Mutating a helical minibinder against a phage protein

The target was a phage protein, or possibly one domain of it: MIDNLLDGLKEGRIKAAEFGQGVDKAMKETLEGTNISAEQLQKWGQAVANGGKEGSAAMTEIAQALSEVDDETKRNELGVKLFGR

The starting binder was a 93-residue miniprotein: MVKKLRALLRLLKIILKMVSKFLPKADDYDILQKFFNTIEKIVDSVIRRAKRYAKKDPSEADAYMEIVSMGKELRKEVISLKSEVKRLKKENS

Backbone model:
Amino acid sequence: MIDNLLDGLKEGRIKAAEFGQGVDKAMKETLEGTNISAEQLQKWGQAVANGGKEGSAAMTEIAQALSEVDDETKRNELGVKLFGR
Amino acid sequence: MVKKLRALLRLLKIILKMVSKFLPKADDYDILQKFFNTIEKIVDSVIRRAKRYAKKDPSEADAYMEIVSMGKELRKEVISLKSEVKRLKKENS
Repeated sequence: MIDNLLDGLKEGRIKAAEFGQGVDKAMKETLEGTNISAEQLQKWGQAVANGGKEGSAAMTEIAQALSEVDDETKRNELGVKLFGR
Repeated sequence: MVKKLRALLRLLKIILKMVSKFLPKADDYDILQKFFNTIEKIVDSVIRRAKRYAKKDPSEADAYMEIVSMGKELRKEVISLKSEVKRLKKENS
């Protein structure tokens, strides 16, 4: 049935559009509480796409940045627990 | 805390997708192993904390258990990627 084929194509296009929208929204929500800027994340994406030593250097930077975000969530959790802030 | 842990896992998911495209282009597998070890530690920490918070805060328990489920999926993905890095290291060393 043609409707089923068109639904499959629409689902693919809808998912691609939602992924783009979802990435933008999720990126804004994620970055609000972190030291990671949208510019930095874009530069890492480009470096990873380029590959080689540039990509490898980006891996180190990304791991450090993610560890800092994780540490921040732990500090905020501890701060609220001890001081109610 | 639900929002912060969910955001962290979303960030990890985005970055893992990006890095999985890098694996065929990589020339330093030790850096990748260190990277995935770091991610695995973060995911494990988030899972443990979410389980604990689900028990302590019944009003948010369902949300914390969703975070646990998301974290477990990410952990499986990280373990698979670590195995791929080990395989690539053997083939190219």

The site was mostly helical. Target residues V48, M59, I62, L66 and V69 offered a hydrophobic surface, bordered by the acidic E29, D70 and E77 and the basic K74 and K81. The binder lay against it with its first two helices and the loop between them.

All structures and outcomes here were computed rather than measured, and each change in binding reflects how a structure prediction model scored that variant's interface. Every trial was built on the best design so far, the incumbent, and compared with it.

Trial 1 made the mutation Y53→E in the binder's second helix, and predicted binding was weaker. The tyrosine had rested against the target's E77 and hydrogen-bonded to it. Glutamate put a negative charge beside that negative charge, so repulsion was a likely cause.

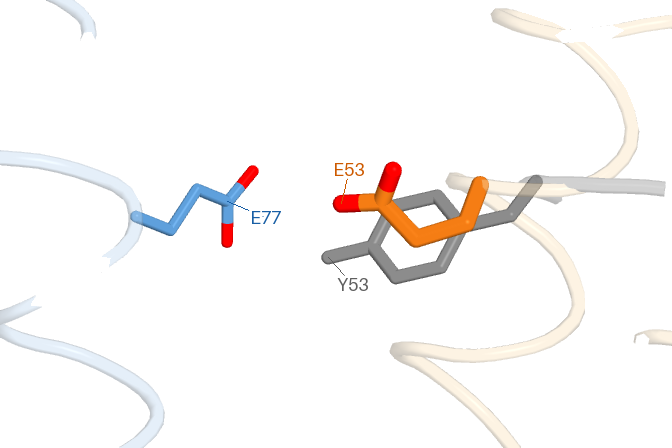
Y53→E beside target E77, with the old side chain in gray, the new one in orange and target residues in blue. Only one of the repeated predictions is pictured each time, with dashes for its possible hydrogen bonds; the discussion ignores those that don't recur across predictions.

Trial 2 tried Y53→L, which scored about the same as the incumbent. Leucine gave up the hydrogen bond but still leaned on target E77. That suggested the bond was dispensable, and that glutamate's problem had been its charge or the lost packing.

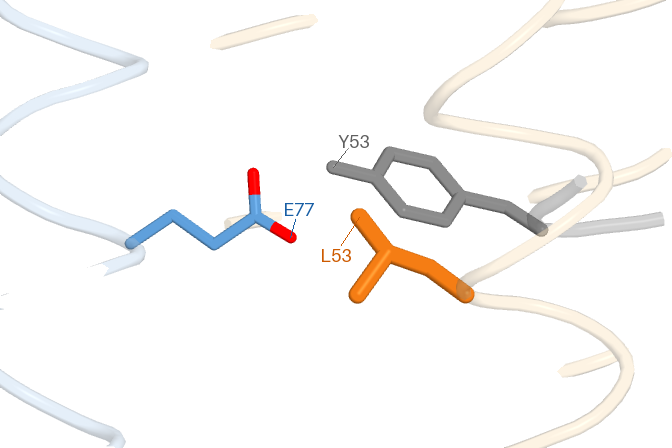
Y53→L next to target E77.

In trial 3, A7→P in the first helix left predicted binding essentially unchanged. Proline kept alanine's contact with target T30, though the backbone hydrogen bond to that residue disappeared. Proline often disturbs helices, but no cost showed here.

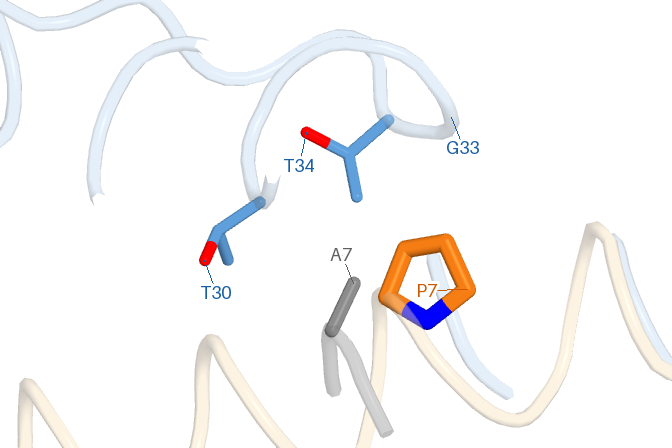
A7→P with target T30, G33 and T34.

Trial 4, R49→S in the second helix, gave a poorer predicted binder. The arginine had formed salt bridges with target D70 and E77, hydrogen-bonded to T73 and lain against K74. Serine held none of these contacts, presumably because it was too short to reach.

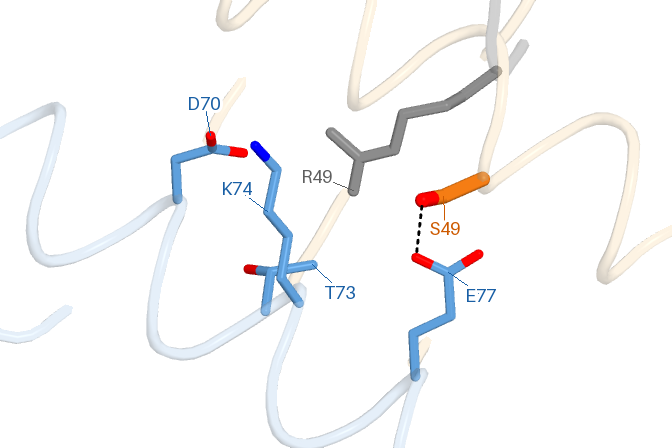
R49→S with target D70, T73, K74 and E77.

Trial 5 introduced F22→Y late in the first helix, with no real change in predicted binding. Phenylalanine had touched target V48, G51, G55 and M59, while tyrosine kept only V48 and G51. The other contacts apparently mattered little.

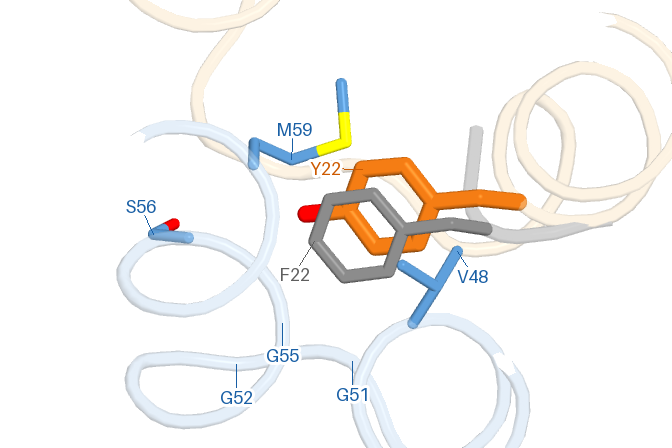
F22→Y among target V48, G51, G55 and M59.

Trial 6 put F22→M at the same spot and also came out level by the score. Methionine sat against target V48 and A49, so an aromatic ring did not seem necessary.

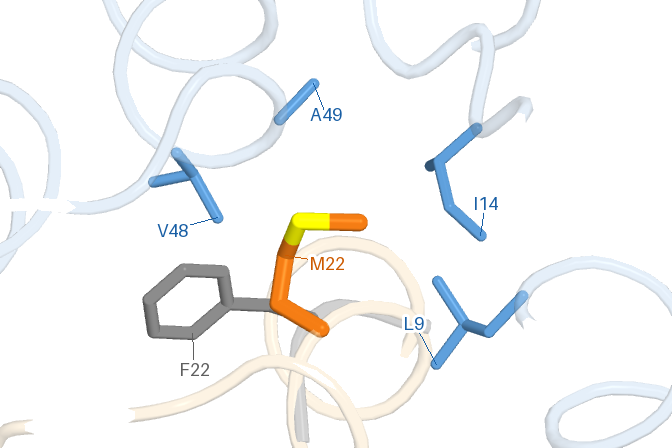
F22→M near target V48 and A49, with the old binder overlaid on the new pose.

Trial 7 combined L12→E, D28→E and T38→I, and the variant was predicted to bind worse. In the first helix, E12 still met target L66, now with a charged side chain against a hydrophobic one. In the loop, E28 only grazed target K53 and S56, much as aspartate had grazed S56. In the second helix, I38 kept threonine's contact with target A63 and added L82. The charge beside L66 was a plausible culprit, but no variant isolated it.

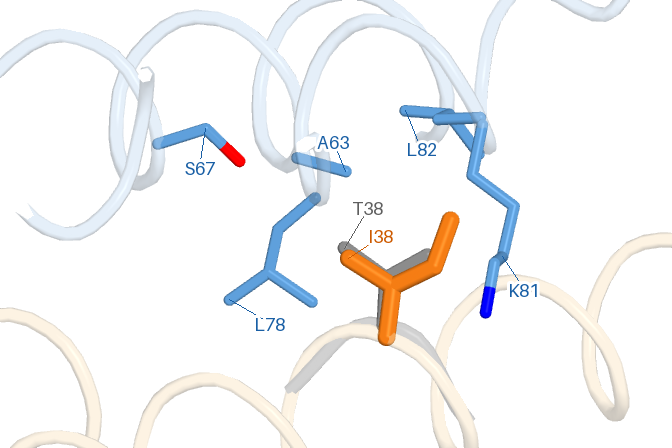
T38→I near target A63 and L82, with the old binder overlaid on the new pose.

With L12→Y in trial 8, predicted binding held steady. Tyrosine lay against target L66 as leucine had, which suggested room for a larger uncharged side chain.

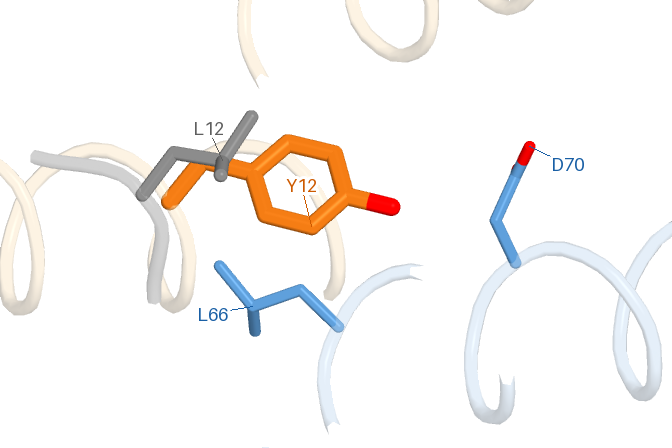
L12→Y beside target L66 and D70.

Trial 9 brought together L8→V, R10→L and I42→T, and was inferior by the score. Binder L8 had nestled against target V69 and D70, whereas valine just brushed V69. Leucine at position 10 traded a salt bridge with target E29 for contact with T30. In the second helix, threonine scarcely reached target L66 and D70, both of which I42 had pressed against. Any of these losses could have contributed.

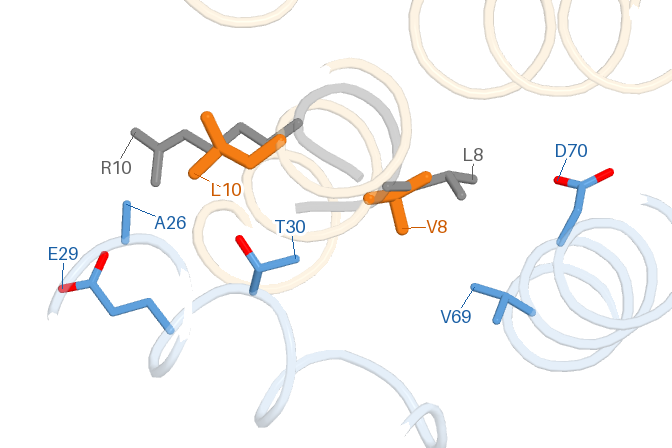
R10→L and L8→V with target E29, T30, V69 and D70.

Trial 10 made L8→F, K17→M and D27→T, and predicted binding stayed about where it was. Phenylalanine preserved the contacts with target V69 and D70. Methionine reached target I2 and L6 from a first-helix position where lysine had had no lasting partner, while threonine in the loop loosened the contact with target G52. The mutations may each have been neutral, or may have offset one another.

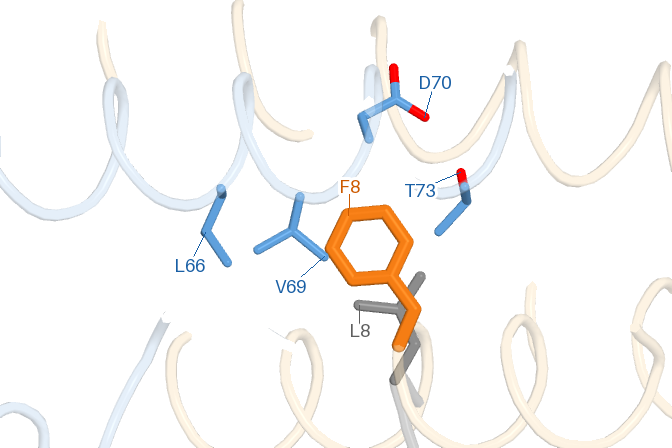
L8→F with target L66, V69, D70 and T73.

Trial 11, L11→F in the first helix, was predicted to bind worse. The ring kept leucine's contacts with target T30 and L66 and added I36 and L41. Elsewhere, binder I31 lost target M59 and binder T38 lost target A63. The extra bulk may have nudged the second helix out of place, costing more than the new contacts offered.

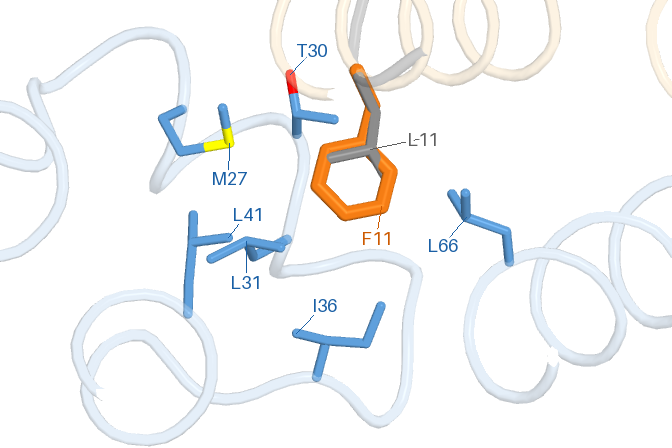
L11→F among target T30, I36, L41 and L66, with the old binder overlaid on the new pose.

Trial 12 combined F22→N, D27→E and R49→Q, and roughly tied with the incumbent by the score. N22 touched target V48 and A49, and E27 stayed against target G52. Q49 lost both salt bridges, but hydrogen-bonded to target D70 and T73 and lay along K74 and E77. Set beside the serine result, this hinted that reach and hydrogen bonding mattered more than charge at position 49, although the accompanying mutations could have masked a cost.

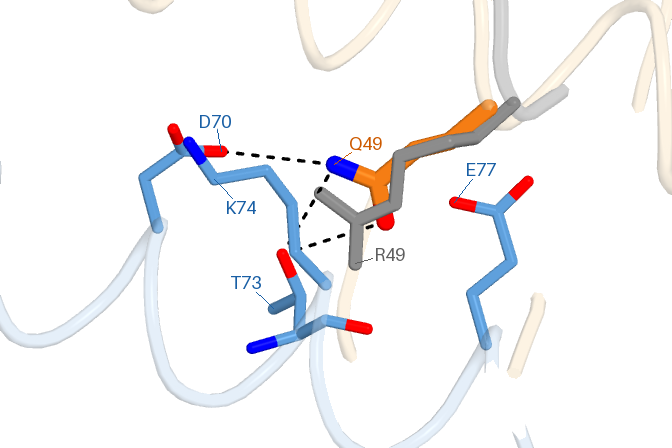
R49→Q with target D70, T73, K74 and E77.

Trial 13 made L12→I, A26→I and L32→A, and predicted binding was stronger. I12 kept the contact with target L66, and in the second helix the smaller A32 still touched target M59. In the loop, where A26 had had no stable contact, isoleucine settled against target G55 and M59. Meanwhile binder V19 let go of M59, and binder F22 shifted from target G51 and G55 toward A49. Glycine leaves a helix surface open to a hydrophobic neighbour, so I26 was an appealing explanation, but it was never tested alone. All three mutations were carried into the new incumbent.

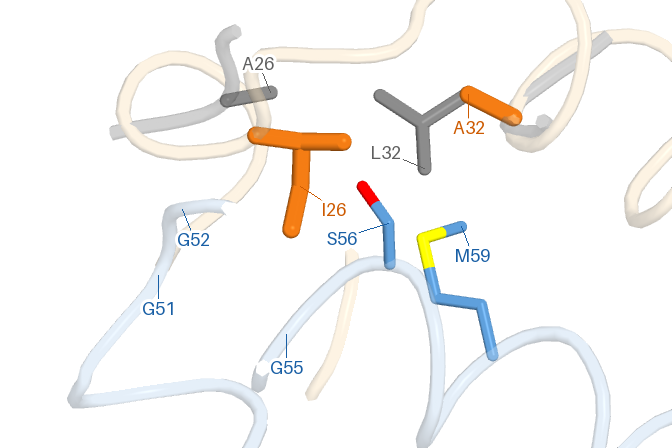
A26→I and L32→A near target G55, S56 and M59, with the old binder overlaid on the new pose.

Trial 14, L9→G in the first helix, produced a better predicted binder. Neither leucine nor glycine made a lasting contact with the target. The binder's N-terminal end rearranged, with M1 leaving target T73 and N76 for V80, and binder A7 gaining contact with target T30. These shifts did not clearly explain the gain. G9 joined the incumbent.

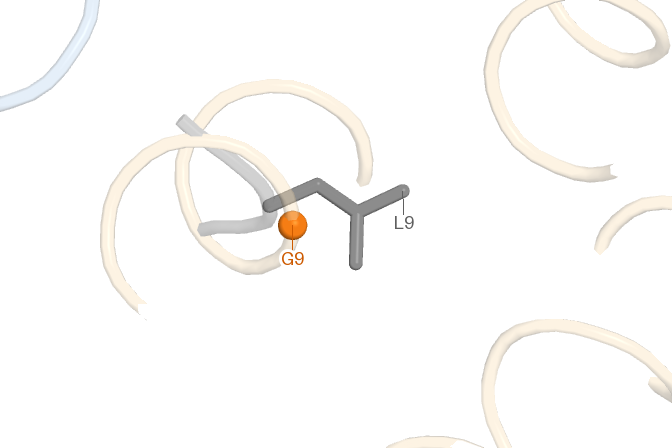
L9→G, with no target residue near enough to be drawn.

In trial 15, L8→K made predicted binding far weaker. Lysine hydrogen-bonded to the backbone of target L66 but gave up leucine's packing against V69 and D70, and binder I42 lost D70 too. Despite the nearby acid, no salt bridge formed. Together with the valine and phenylalanine variants, this pointed to a need for a sizeable hydrophobic side chain.

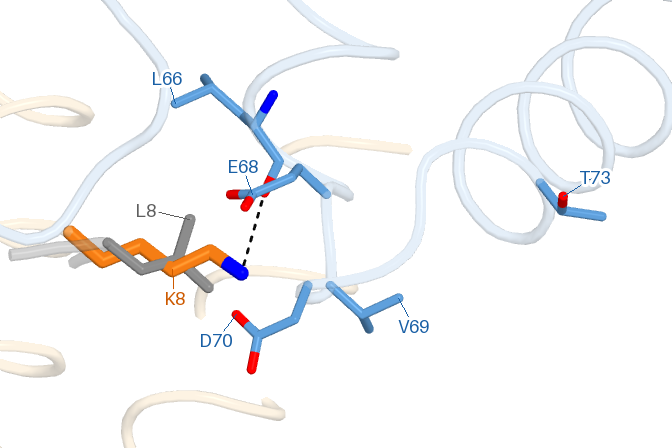
L8→K with target L66, V69 and D70.

Trial 16 tested K76→S in the binder's third helix, and the prediction hardly moved. Neither side chain had a persistent contact with the target.

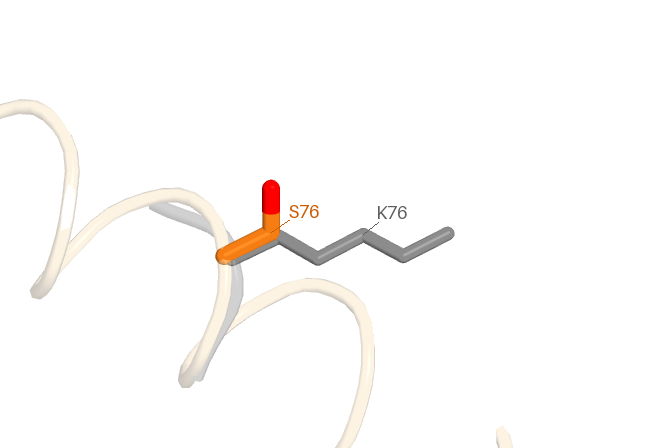
K76→S, with no target residue within drawing range.

Trial 17, K56→E in the second helix, was superior by the score. The lysine had sat near target K81 in the starting design, though it had no consistent contact in the incumbent. Glutamate only skimmed K81, with no salt bridge, and elsewhere binder I14 gained contact with target I2. With binder R52 also close to K81, the acid may have eased a cluster of positive charge. E56 was kept in the new incumbent.

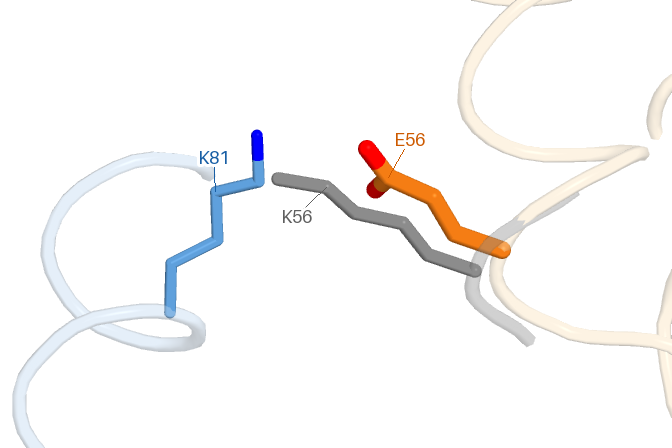
K56→E near target K81.

Trial 18 combined I14→V, D28→Y and A32→I, and was predicted to bind far worse. In the incumbent, I14 had been tucked among target I2, L6, M27 and L41, D28 had grazed S56, and A32 had touched M59. The model could not place the variant reliably, so its contacts offered no explanation. Shrinking I14 or crowding the area around M59 might have been responsible, though the starting design had accommodated leucine at position 32.

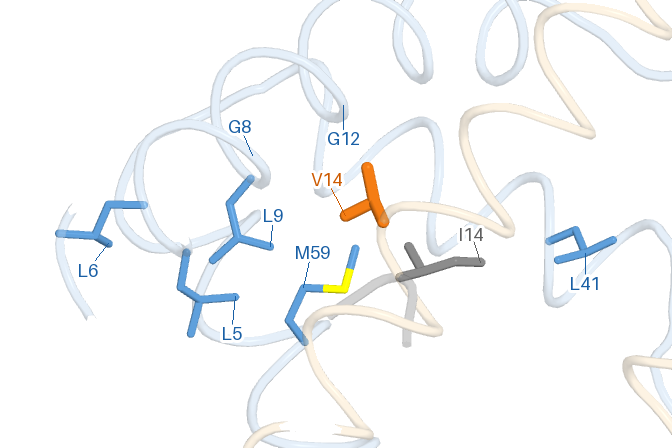
I14→V with target L5, L6, L9, L41 and M59.

The best design overall came from trial 17 and carried L9→G, L12→I, A26→I, L32→A and K56→E. It had a confidently modelled interface and was predicted to bind far better than the start.

Its sequence was: MVKKLRALGRLIKIILKMVSKFLPKIDDYDIAQKFFNTIEKIVDSVIRRAKRYAKEDPSEADAYMEIVSMGKELRKEVISLKSEVKRLKKENS

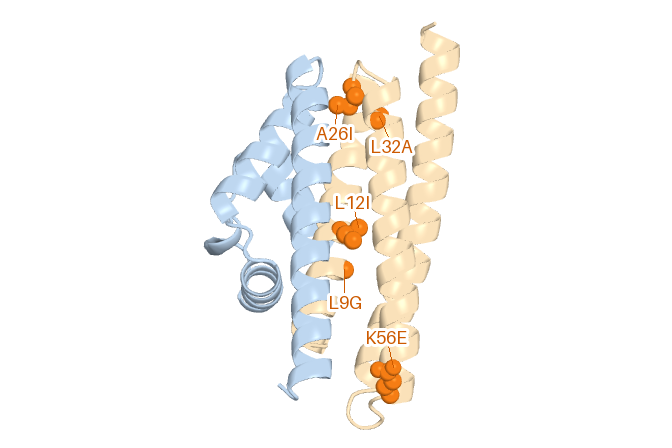
The final complex, with the target in pale blue, the binder in pale orange and the side chains that differ from the start as orange spheres.

For this target, the predictions favored a hydrophobic face with polar edges. Binder positions 8, 11, 12, 15, 39 and 42 covered the area around target L66 and V69. Position 8 suited leucine and appeared to tolerate phenylalanine, position 11 preferred leucine to phenylalanine, and position 12 accepted leucine, isoleucine or tyrosine. In the best design, I26, A32 and F35 gathered around target M59, and I14 sat among target I2, L6, M27 and L41, though their separate contributions were untested. Position 22 was forgiving.

At the edges, the predictions favored a long hydrogen-bonding side chain at binder position 49, facing target D70 and E77, with arginine the best supported. They also favored tyrosine or leucine at 53, glutamate over lysine at 56 near target K81 and, for unclear reasons, glycine over leucine at 9. They argued against lysine at 8, extra bulk at 11, a short side chain at 49 and an acid at 53. Less certainly, they warned against a charge at 12 and against shrinking the side chains at 14 and 42.